Researcher: The target is an Lrp/AsnC family transcriptional regulator from Candidatus Bathyarchaeota archaeon.

Target sequence: MLSRQINGYKKGLKMLVILNVFVDQKKGDKVVKELSKLPEIKDIYEVVGECDLIALASVNDMGEFREFLKNKALSIKGVKSAVTMVVSHIYKKDGKTTYE

Starting minibinder: MSDFKEVFEKIRKLVKKDAKKWLKSKGLSASDDDLKVAVLLIPEKKEAYFFVKNGDYFFEYKVEFDEDFNPLDIIPLKFN

Structure prediction before any mutation:
């Protein structure tokens, strides 16, 4: 049954989103501190590139991600903007190939 | 790289302009520095979602792309 297959694929899985965060000048440390408090945020990296921070967020679905942006991430003073991407599949994690 | 960035910057400007127009029509203050933009890209579906936040107001726009990532339409989904 189609619904049973869909539920089986969705059991226990989170929606992972990579966030490329752009911060106001001089606000980077404050933004990192505030992002670190959020349970949805699993990793934060300060990078040298076109964005200032890269973070990994874990949420249950698109609706929860929208609320996370609205009420949490974009509410942080010093966050200017974000370009985010949904992770569609993980092929290798922590140096190990994933077989699922 | 530069084409993708240019397209997204163009769309960012359009959605901010639309959000500002709505806010001003409601008698609300709207400066560029107060508008924050987030983008969620879904390449498999050739779609992106642009979110604009101004204080308590949150705007959502769906953008559909052709196979060359040219925007076909910008569809407002939610206004506060």
């Amino acid at each position: 049954m189609l619904s049973r297959q869909i539920n089986g694929y969705k059991k226990g899985l989170k929606m992972l989103v990579i966030l490329n965060v752009f911060v106001d000048q001089k606000k980077g440390d404050k933004v990192v501190k505030e992002l670190s408090k959020l349970p949805e945020i699993k990793d934060i990296y300060e990078v040298v590139g076109e964005c200032d921070l890269i973070a990994l967020a874990s949420v249950n679905d698109m609706g929860e991600f929208r609320e996370f942006l609205k009420n949490k991430a974009l509410s942080i003073k010093g966050v200017k903007s974000a370009v985010t991407m949904v992770v569609s599949h993980i092929y290798k994690k922590d140096g190990k190939t994933t077989y699922e | 790289m530069s084409d993708f960035k240019e397209v997204f910057e163009k769309i960012r400007k359009l959605v901010k302009k639309d959000a500002k127009k709505w806010l001003k029509s409601k008698g609300l203050s709207a400066s560029d520095d107060d508008l924050k933009v987030a983008v969620l890209l879904i390449p498999e579906k050739k779609e992106a979602y642009f979110f604009v936040k101004n204080g308590d107001y949150f705007f959502e726009y769906k953008v559909e792309f052709d196979e060359d990532f040219n925007p076909l339409d910008i569809i407002p989904l939610k206004f506060n």

Modeller: All structures and binding changes here are computed, not measured.

Researcher: Does binding rise after E44L, F51M and F58V?

Modeller: No, it is predicted to fall. Met51 keeps Phe51's contacts with the target's Arg66 and Leu69, and Val58 still meets target Lys70, but the binder's Lys36 loses a hydrogen bond. Giving up two aromatic rings may weaken the fit, though no edit is isolated. We keep the starting design.

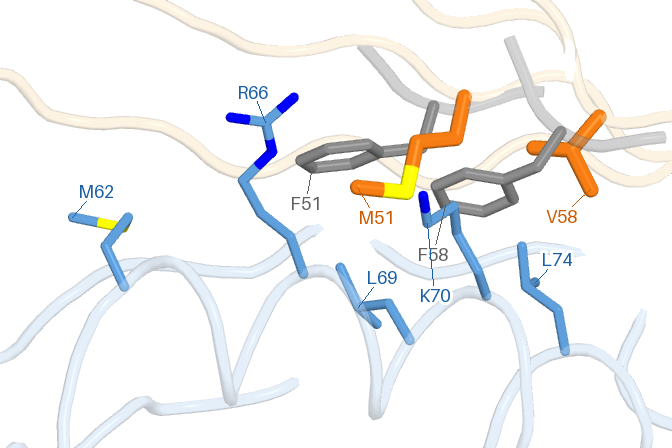
F51M and F58V near target Arg66, Leu69 and Lys70, with old side chains gray, new ones orange and target residues blue. The close-ups each come from a single predicted structure, whose polar contacts are dashed; a bond that most other predictions lack is treated as absent in the text.

Researcher: Do V37L, L41H and K53R sacrifice binding strength?

Modeller: Yes, predicted strength drops sharply. Arg53 keeps Lys53's contacts, and Leu37 and His41 add backbone hydrogen bonds to the target's strand. His41 gives up Leu41's contact with target Met85, and the binder's Lys36 loses its bond to target Val79, but these changes hardly explain so large a drop.

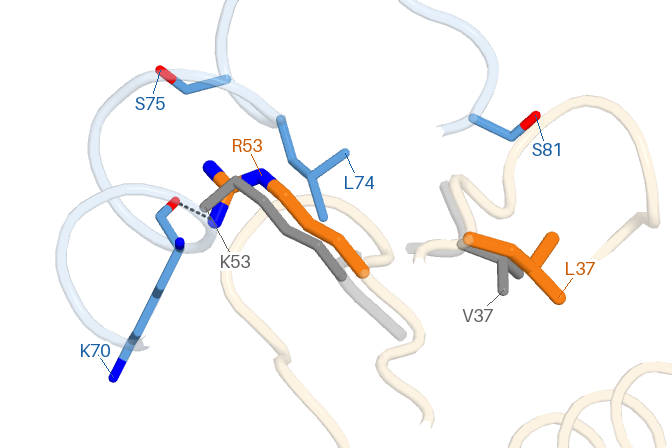
K53R and V37L with target Lys70, Leu74, Ser75 and Ser81.

Researcher: Is R12L with F51E and K78W a gain in affinity?

Modeller: No, predicted affinity is far lower, and the complex cannot be placed reliably. Phe51 lies against the target's Arg66 and Leu69, so one possible cause is that glutamate puts a charge where a hydrophobic ring belongs.

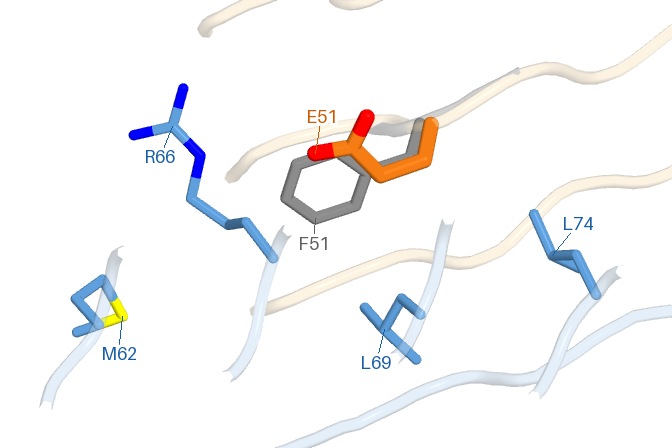
F51E with target Met62, Arg66, Leu69 and Leu74.

Researcher: Might K36E, V39Y and L40Y make this a weaker binder?

Modeller: Yes, much weaker in the prediction, again without a trustworthy arrangement. All sit in the binder's first strand. Lys36 donates hydrogen bonds to the target backbone, which glutamate's side chain cannot do. Val39 pairs with the target's strand, and Leu40 nestles among target Met62, Phe65 and Val86, where tyrosines may be too bulky.

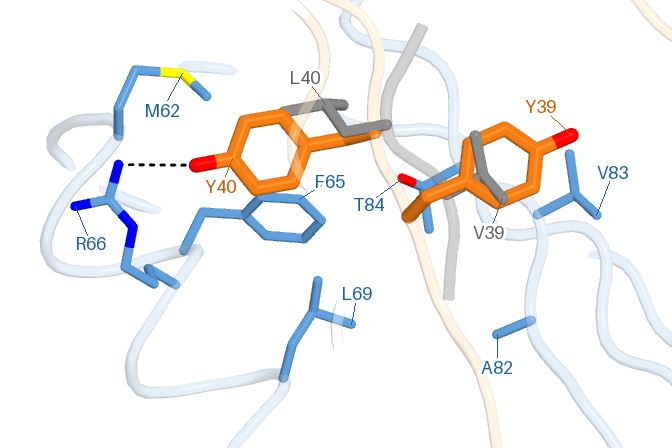
L40Y and V39Y with target Met62, Phe65, Ala82, Val83 and Thr84.

Researcher: Does binding rise after K78R and N80D?

Modeller: Yes, it rises in the model. The binder's Asn80 only grazes target Lys70, whereas Asp80 forms salt bridges with both Lys70 and Arg66 on that helix. This probably outweighs the nearby negative charge of target Glu67 and a lost salt bridge from the binder's Lys5. Arg78 merely brushes the target. This variant becomes the running best.

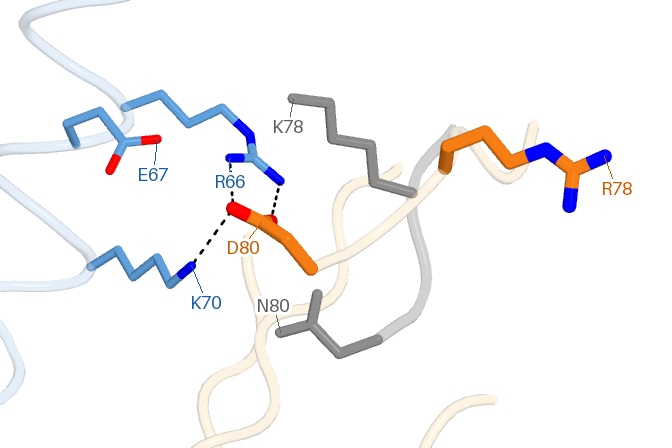
N80D and K78R with target Arg66, Glu67 and Lys70.

Researcher: Do I11G, L28I and F51W cost binding strength?

Modeller: No, predicted strength improves. In the binder's second strand, Trp51 keeps target Leu69 and trades Arg66 for Met62 and Phe65, although the binder's Ala38 and Leu40 lose some contacts. A larger ring plausibly suits this hydrophobic patch. Positions 11 and 28 stay off the interface, but could act indirectly. All three edits carry forward.

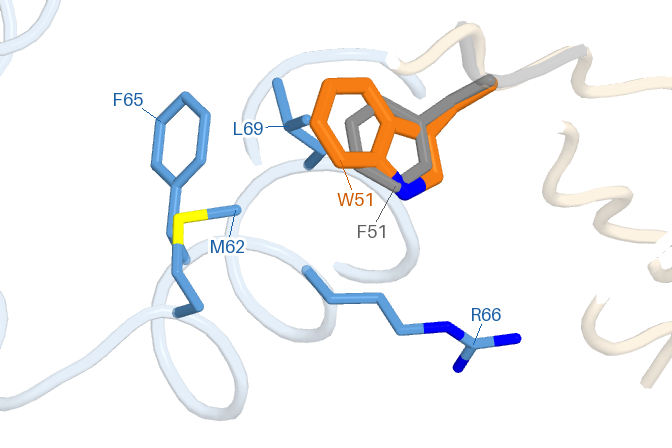
F51W with target Met62, Phe65, Arg66 and Leu69.

Researcher: Do F8I, R12K and L41P add affinity?

Modeller: Yes, computed affinity improves, though the contacts say little about why. Ile8, in the binder's first helix, rests against target Val83 as Phe8 does. Pro41 skims target Thr84 like Leu41, and position 12 stays clear. The binder's Ala38 does regain target Leu74. This is the new running best.

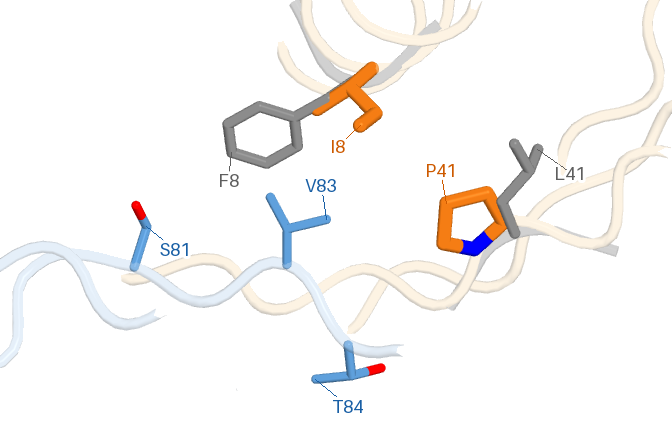
F8I and L41P with target Ser81, Val83 and Thr84.

Researcher: Could you tell me whether S2L, E64L and R78Q weaken the binder?

Modeller: Not weaker, just about equivalent in the prediction. The binder's positions 2 and 64 make no lasting contact. Gln78 leans on target Arg66, as Arg78 now does, and removing the like charge brings no evident benefit. The running best stands.

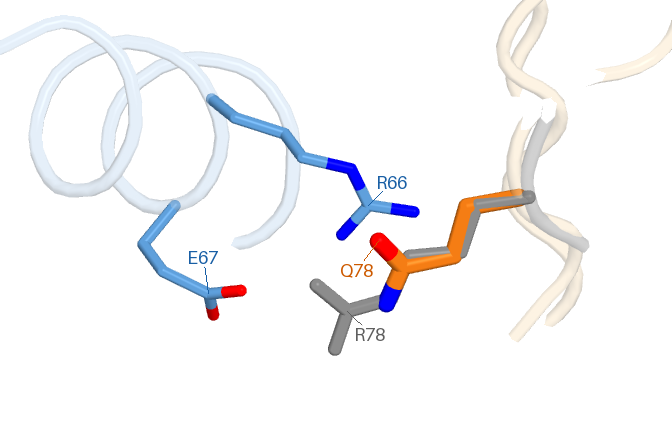
R78Q with target Arg66 and Glu67.

Researcher: Does binding rise after L35E and V39F?

Modeller: No, the model has it falling. Phe39 keeps Val39's hydrogen bonds to target Ala82 and Thr84 and its contact with Val83, while Glu35, like Leu35, only brushes target Lys80. The binder's Ala38 loses target Leu74, so the bulkier ring may shift the strand, but the cause is uncertain.

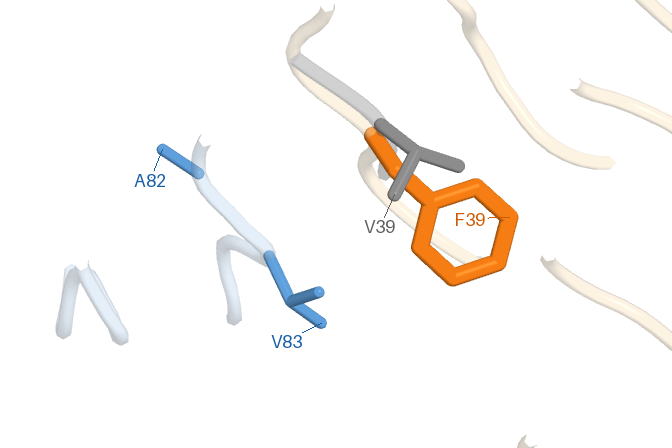
V39F with target Ala82 and Val83.

Researcher: Do L35A, A38L and R78H sacrifice strength?

Modeller: Yes, a great deal of predicted strength. Leu38 adds target Ala82 and Thr84 to Ala38's contacts with Leu69 and Leu74, yet the binder's Lys36 stops resting on target Val79 and Trp51 leaves target Met62. Leucine may overfill the space and displace its neighbours. Ala35 and His78 touch only lightly.

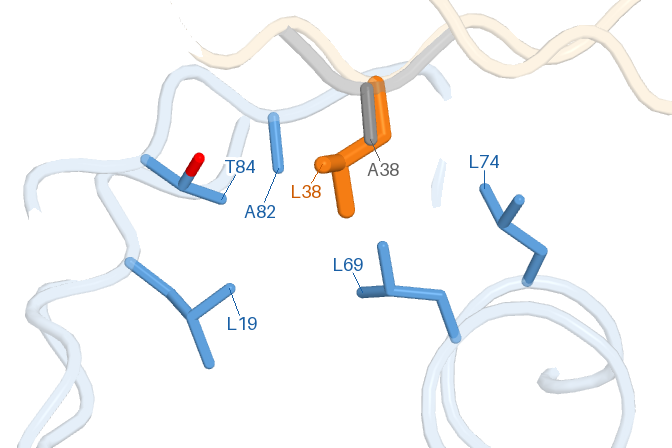
A38L with target Leu19, Leu69, Leu74, Ala82 and Thr84.

Researcher: Are K5N, K36Q and F58Q a gain in affinity?

Modeller: No, they greatly reduce predicted affinity. Lys36 bonds to the backbone of target Leu74, Ile76 and Val79, where the helix gives way to a loop, and the shorter, neutral Gln36 loses all of that. Asn5 turns a restored salt bridge with target Glu50 into a hydrogen bond. Gln58 bonds to target Lys70's backbone but forfeits Phe58's contacts along that helix. Each loss could contribute.

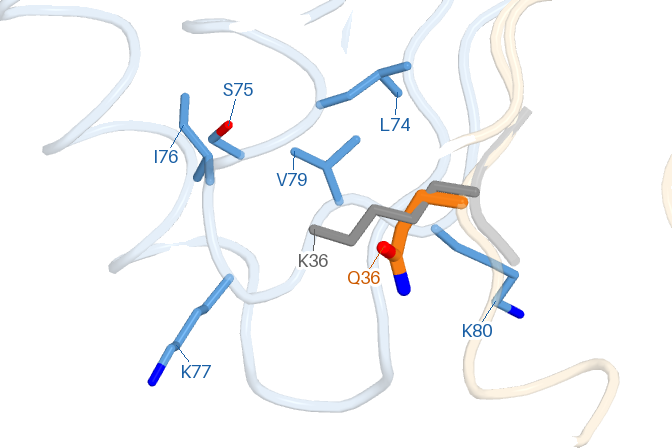
K36Q with target Leu74, Ile76, Val79 and Lys80.

Researcher: Would I8L, K36D and F58Y make a weaker binder?

Modeller: Yes, far weaker as modelled. Asp36 touches target Lys80 but loses Lys36's hydrogen bonds, probably because backbone carbonyls need a donor. Tyr58 retains only target Lys70, Leu8 loosens from target Val83, and the binder's Asp80 loses its bridge to target Arg66. Every variant replacing Lys36 fares badly, though always alongside other edits.

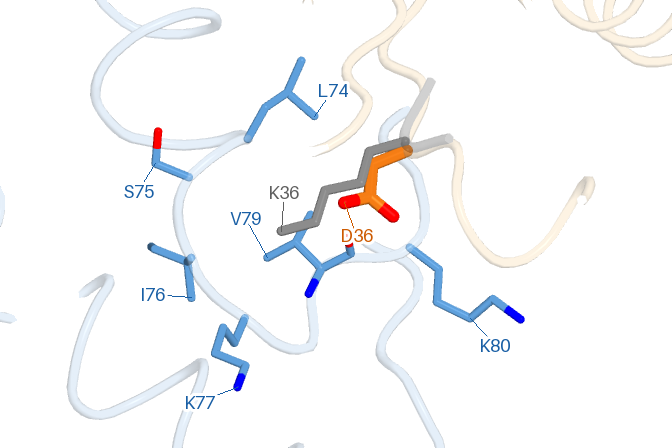
K36D with target Leu74, Ile76, Val79 and Lys80.

Researcher: Does binding rise after G55D and R78Q?

Modeller: No, predicted binding stays about flat. Asp55 sits in a binder loop without engaging the target, and Gln78 again keeps its contact with target Arg66. The binder's Lys53 loses its hydrogen bond to target Lys70 at no clear net cost. Position 78 seems not to need its charge, which points to Asp80 as the likelier source of their earlier joint gain.

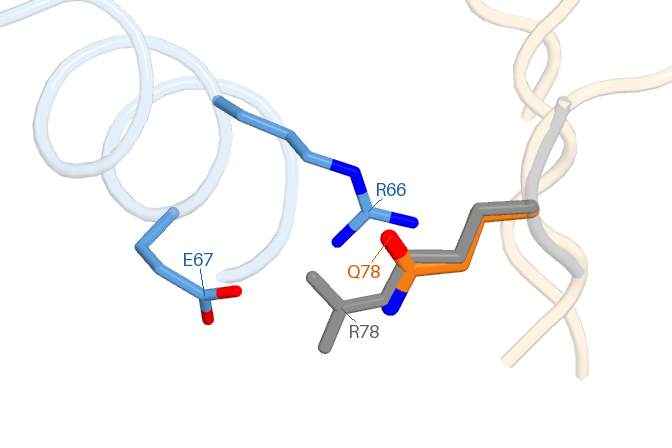
R78Q with target Arg66 and Glu67.

Researcher: Do L35A, V39F and F58G give up binding strength?

Modeller: Yes, the predicted loss is large, and no dependable complex emerges. Glycine removes the ring covering target Arg66, Leu69 and Lys70 and may loosen the binder's third strand. Ala35 and Phe39 also appear in other weaker variants, so the blame cannot be apportioned.

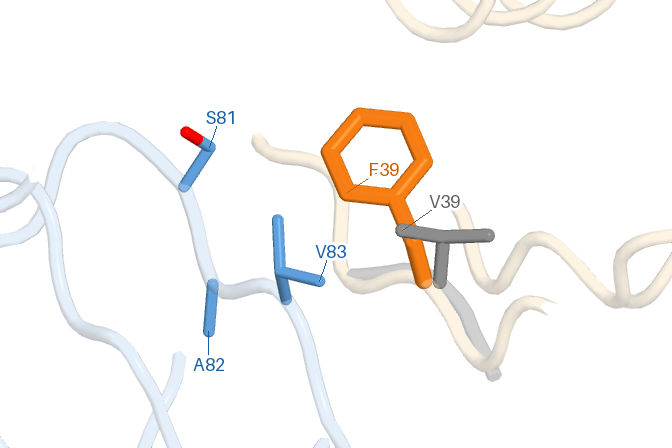
V39F with target Ser81, Ala82 and Val83.

Researcher: Do I8L, K12R and I42L improve affinity?

Modeller: No, computed affinity is essentially unchanged. Leu8 meets target Val83 more lightly than Ile8, and the binder's positions 12 and 42 remain out of contact. This suggests that the earlier drop with I8L owes more to K36D, F58Y or both.

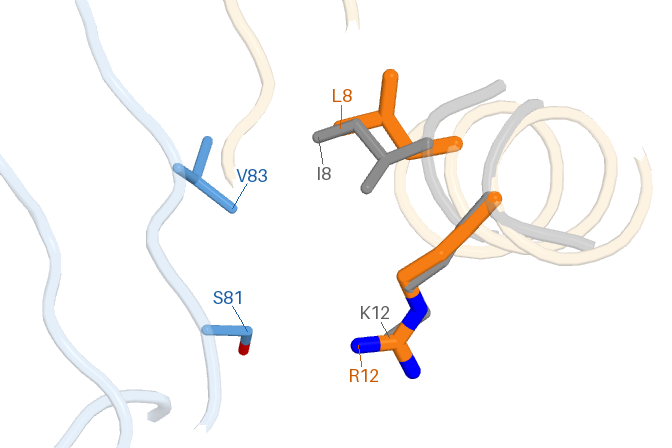
I8L and K12R with target Ser81 and Val83.

Researcher: I wonder whether S2L and E6Q make this a weaker binder.

Modeller: Not weaker, roughly equal by prediction. Both lie near the binder's N-terminus and neither holds the target before or after, so little change makes sense. The running best stays.

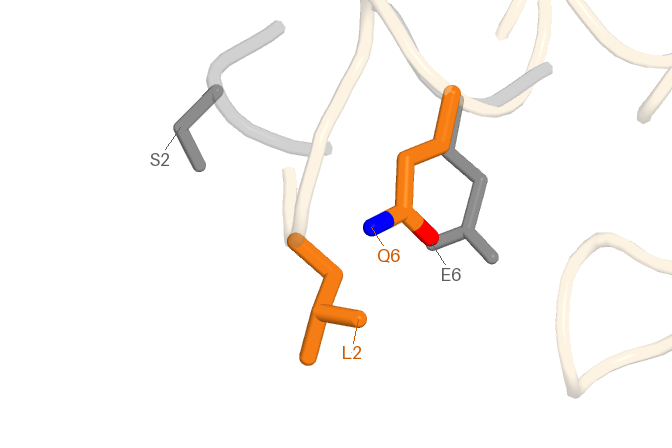
S2L and E6Q, with the old binder laid onto the new pose and no target residue close enough to draw.

Researcher: Which design is best overall?

Modeller: The one carrying F8I, I11G, R12K, L28I, L41P, F51W, K78R and N80D. It is predicted to bind far better than the start, with a confidently modelled interface.

Final sequence: MSDFKEVIEKGKKLVKKDAKKWLKSKGISASDDDLKVAVLPIPEKKEAYFWVKNGDYFFEYKVEFDEDFNPLDIIPLRFD

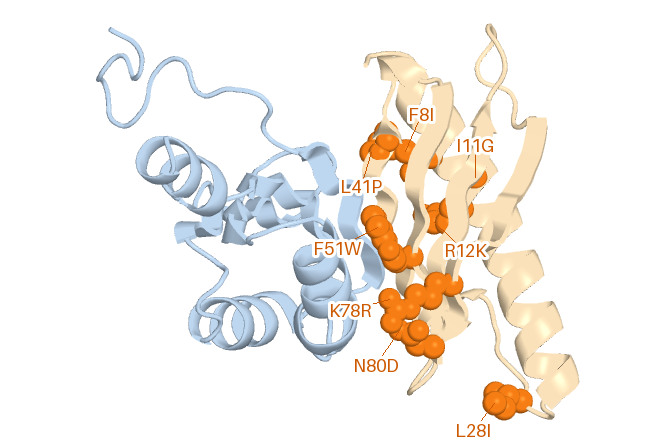
The final complex, target pale blue and binder pale orange, with side chains that differ from the start as orange spheres.

Researcher: What does this target want from a binder?

Modeller: The predictions favor a strand that pairs, through the binder's Val37 and Val39, with the backbone of target Ala82 and Thr84. Along it, they favor Lys36 donating hydrogen bonds to the backbone at the target helix's end, a small Ala38 against target Leu69 and Leu74, and aliphatic Leu40 against target Met62, Met85 and Val86.

Over the target's helix, they favor aromatic rings, with the binder's Trp51 on Met62 and Leu69 and Phe58 on Arg66, Leu69 and Lys70. Acidic side chains suit that helix's positive charges: the binder's Glu60 pairs with Arg66, and Asp80 with Arg66 and Lys70. The binder's Lys53 adds contact with target Leu74 and Ser75, Lys5 pairs with target Glu50, and Ile8 covers target Val83.

They disfavor replacing the binder's Lys36 or Phe58, adding bulk at positions 38 to 40, and putting an acid at 51. These edits all come in combinations, so the advice for any single position remains an inference.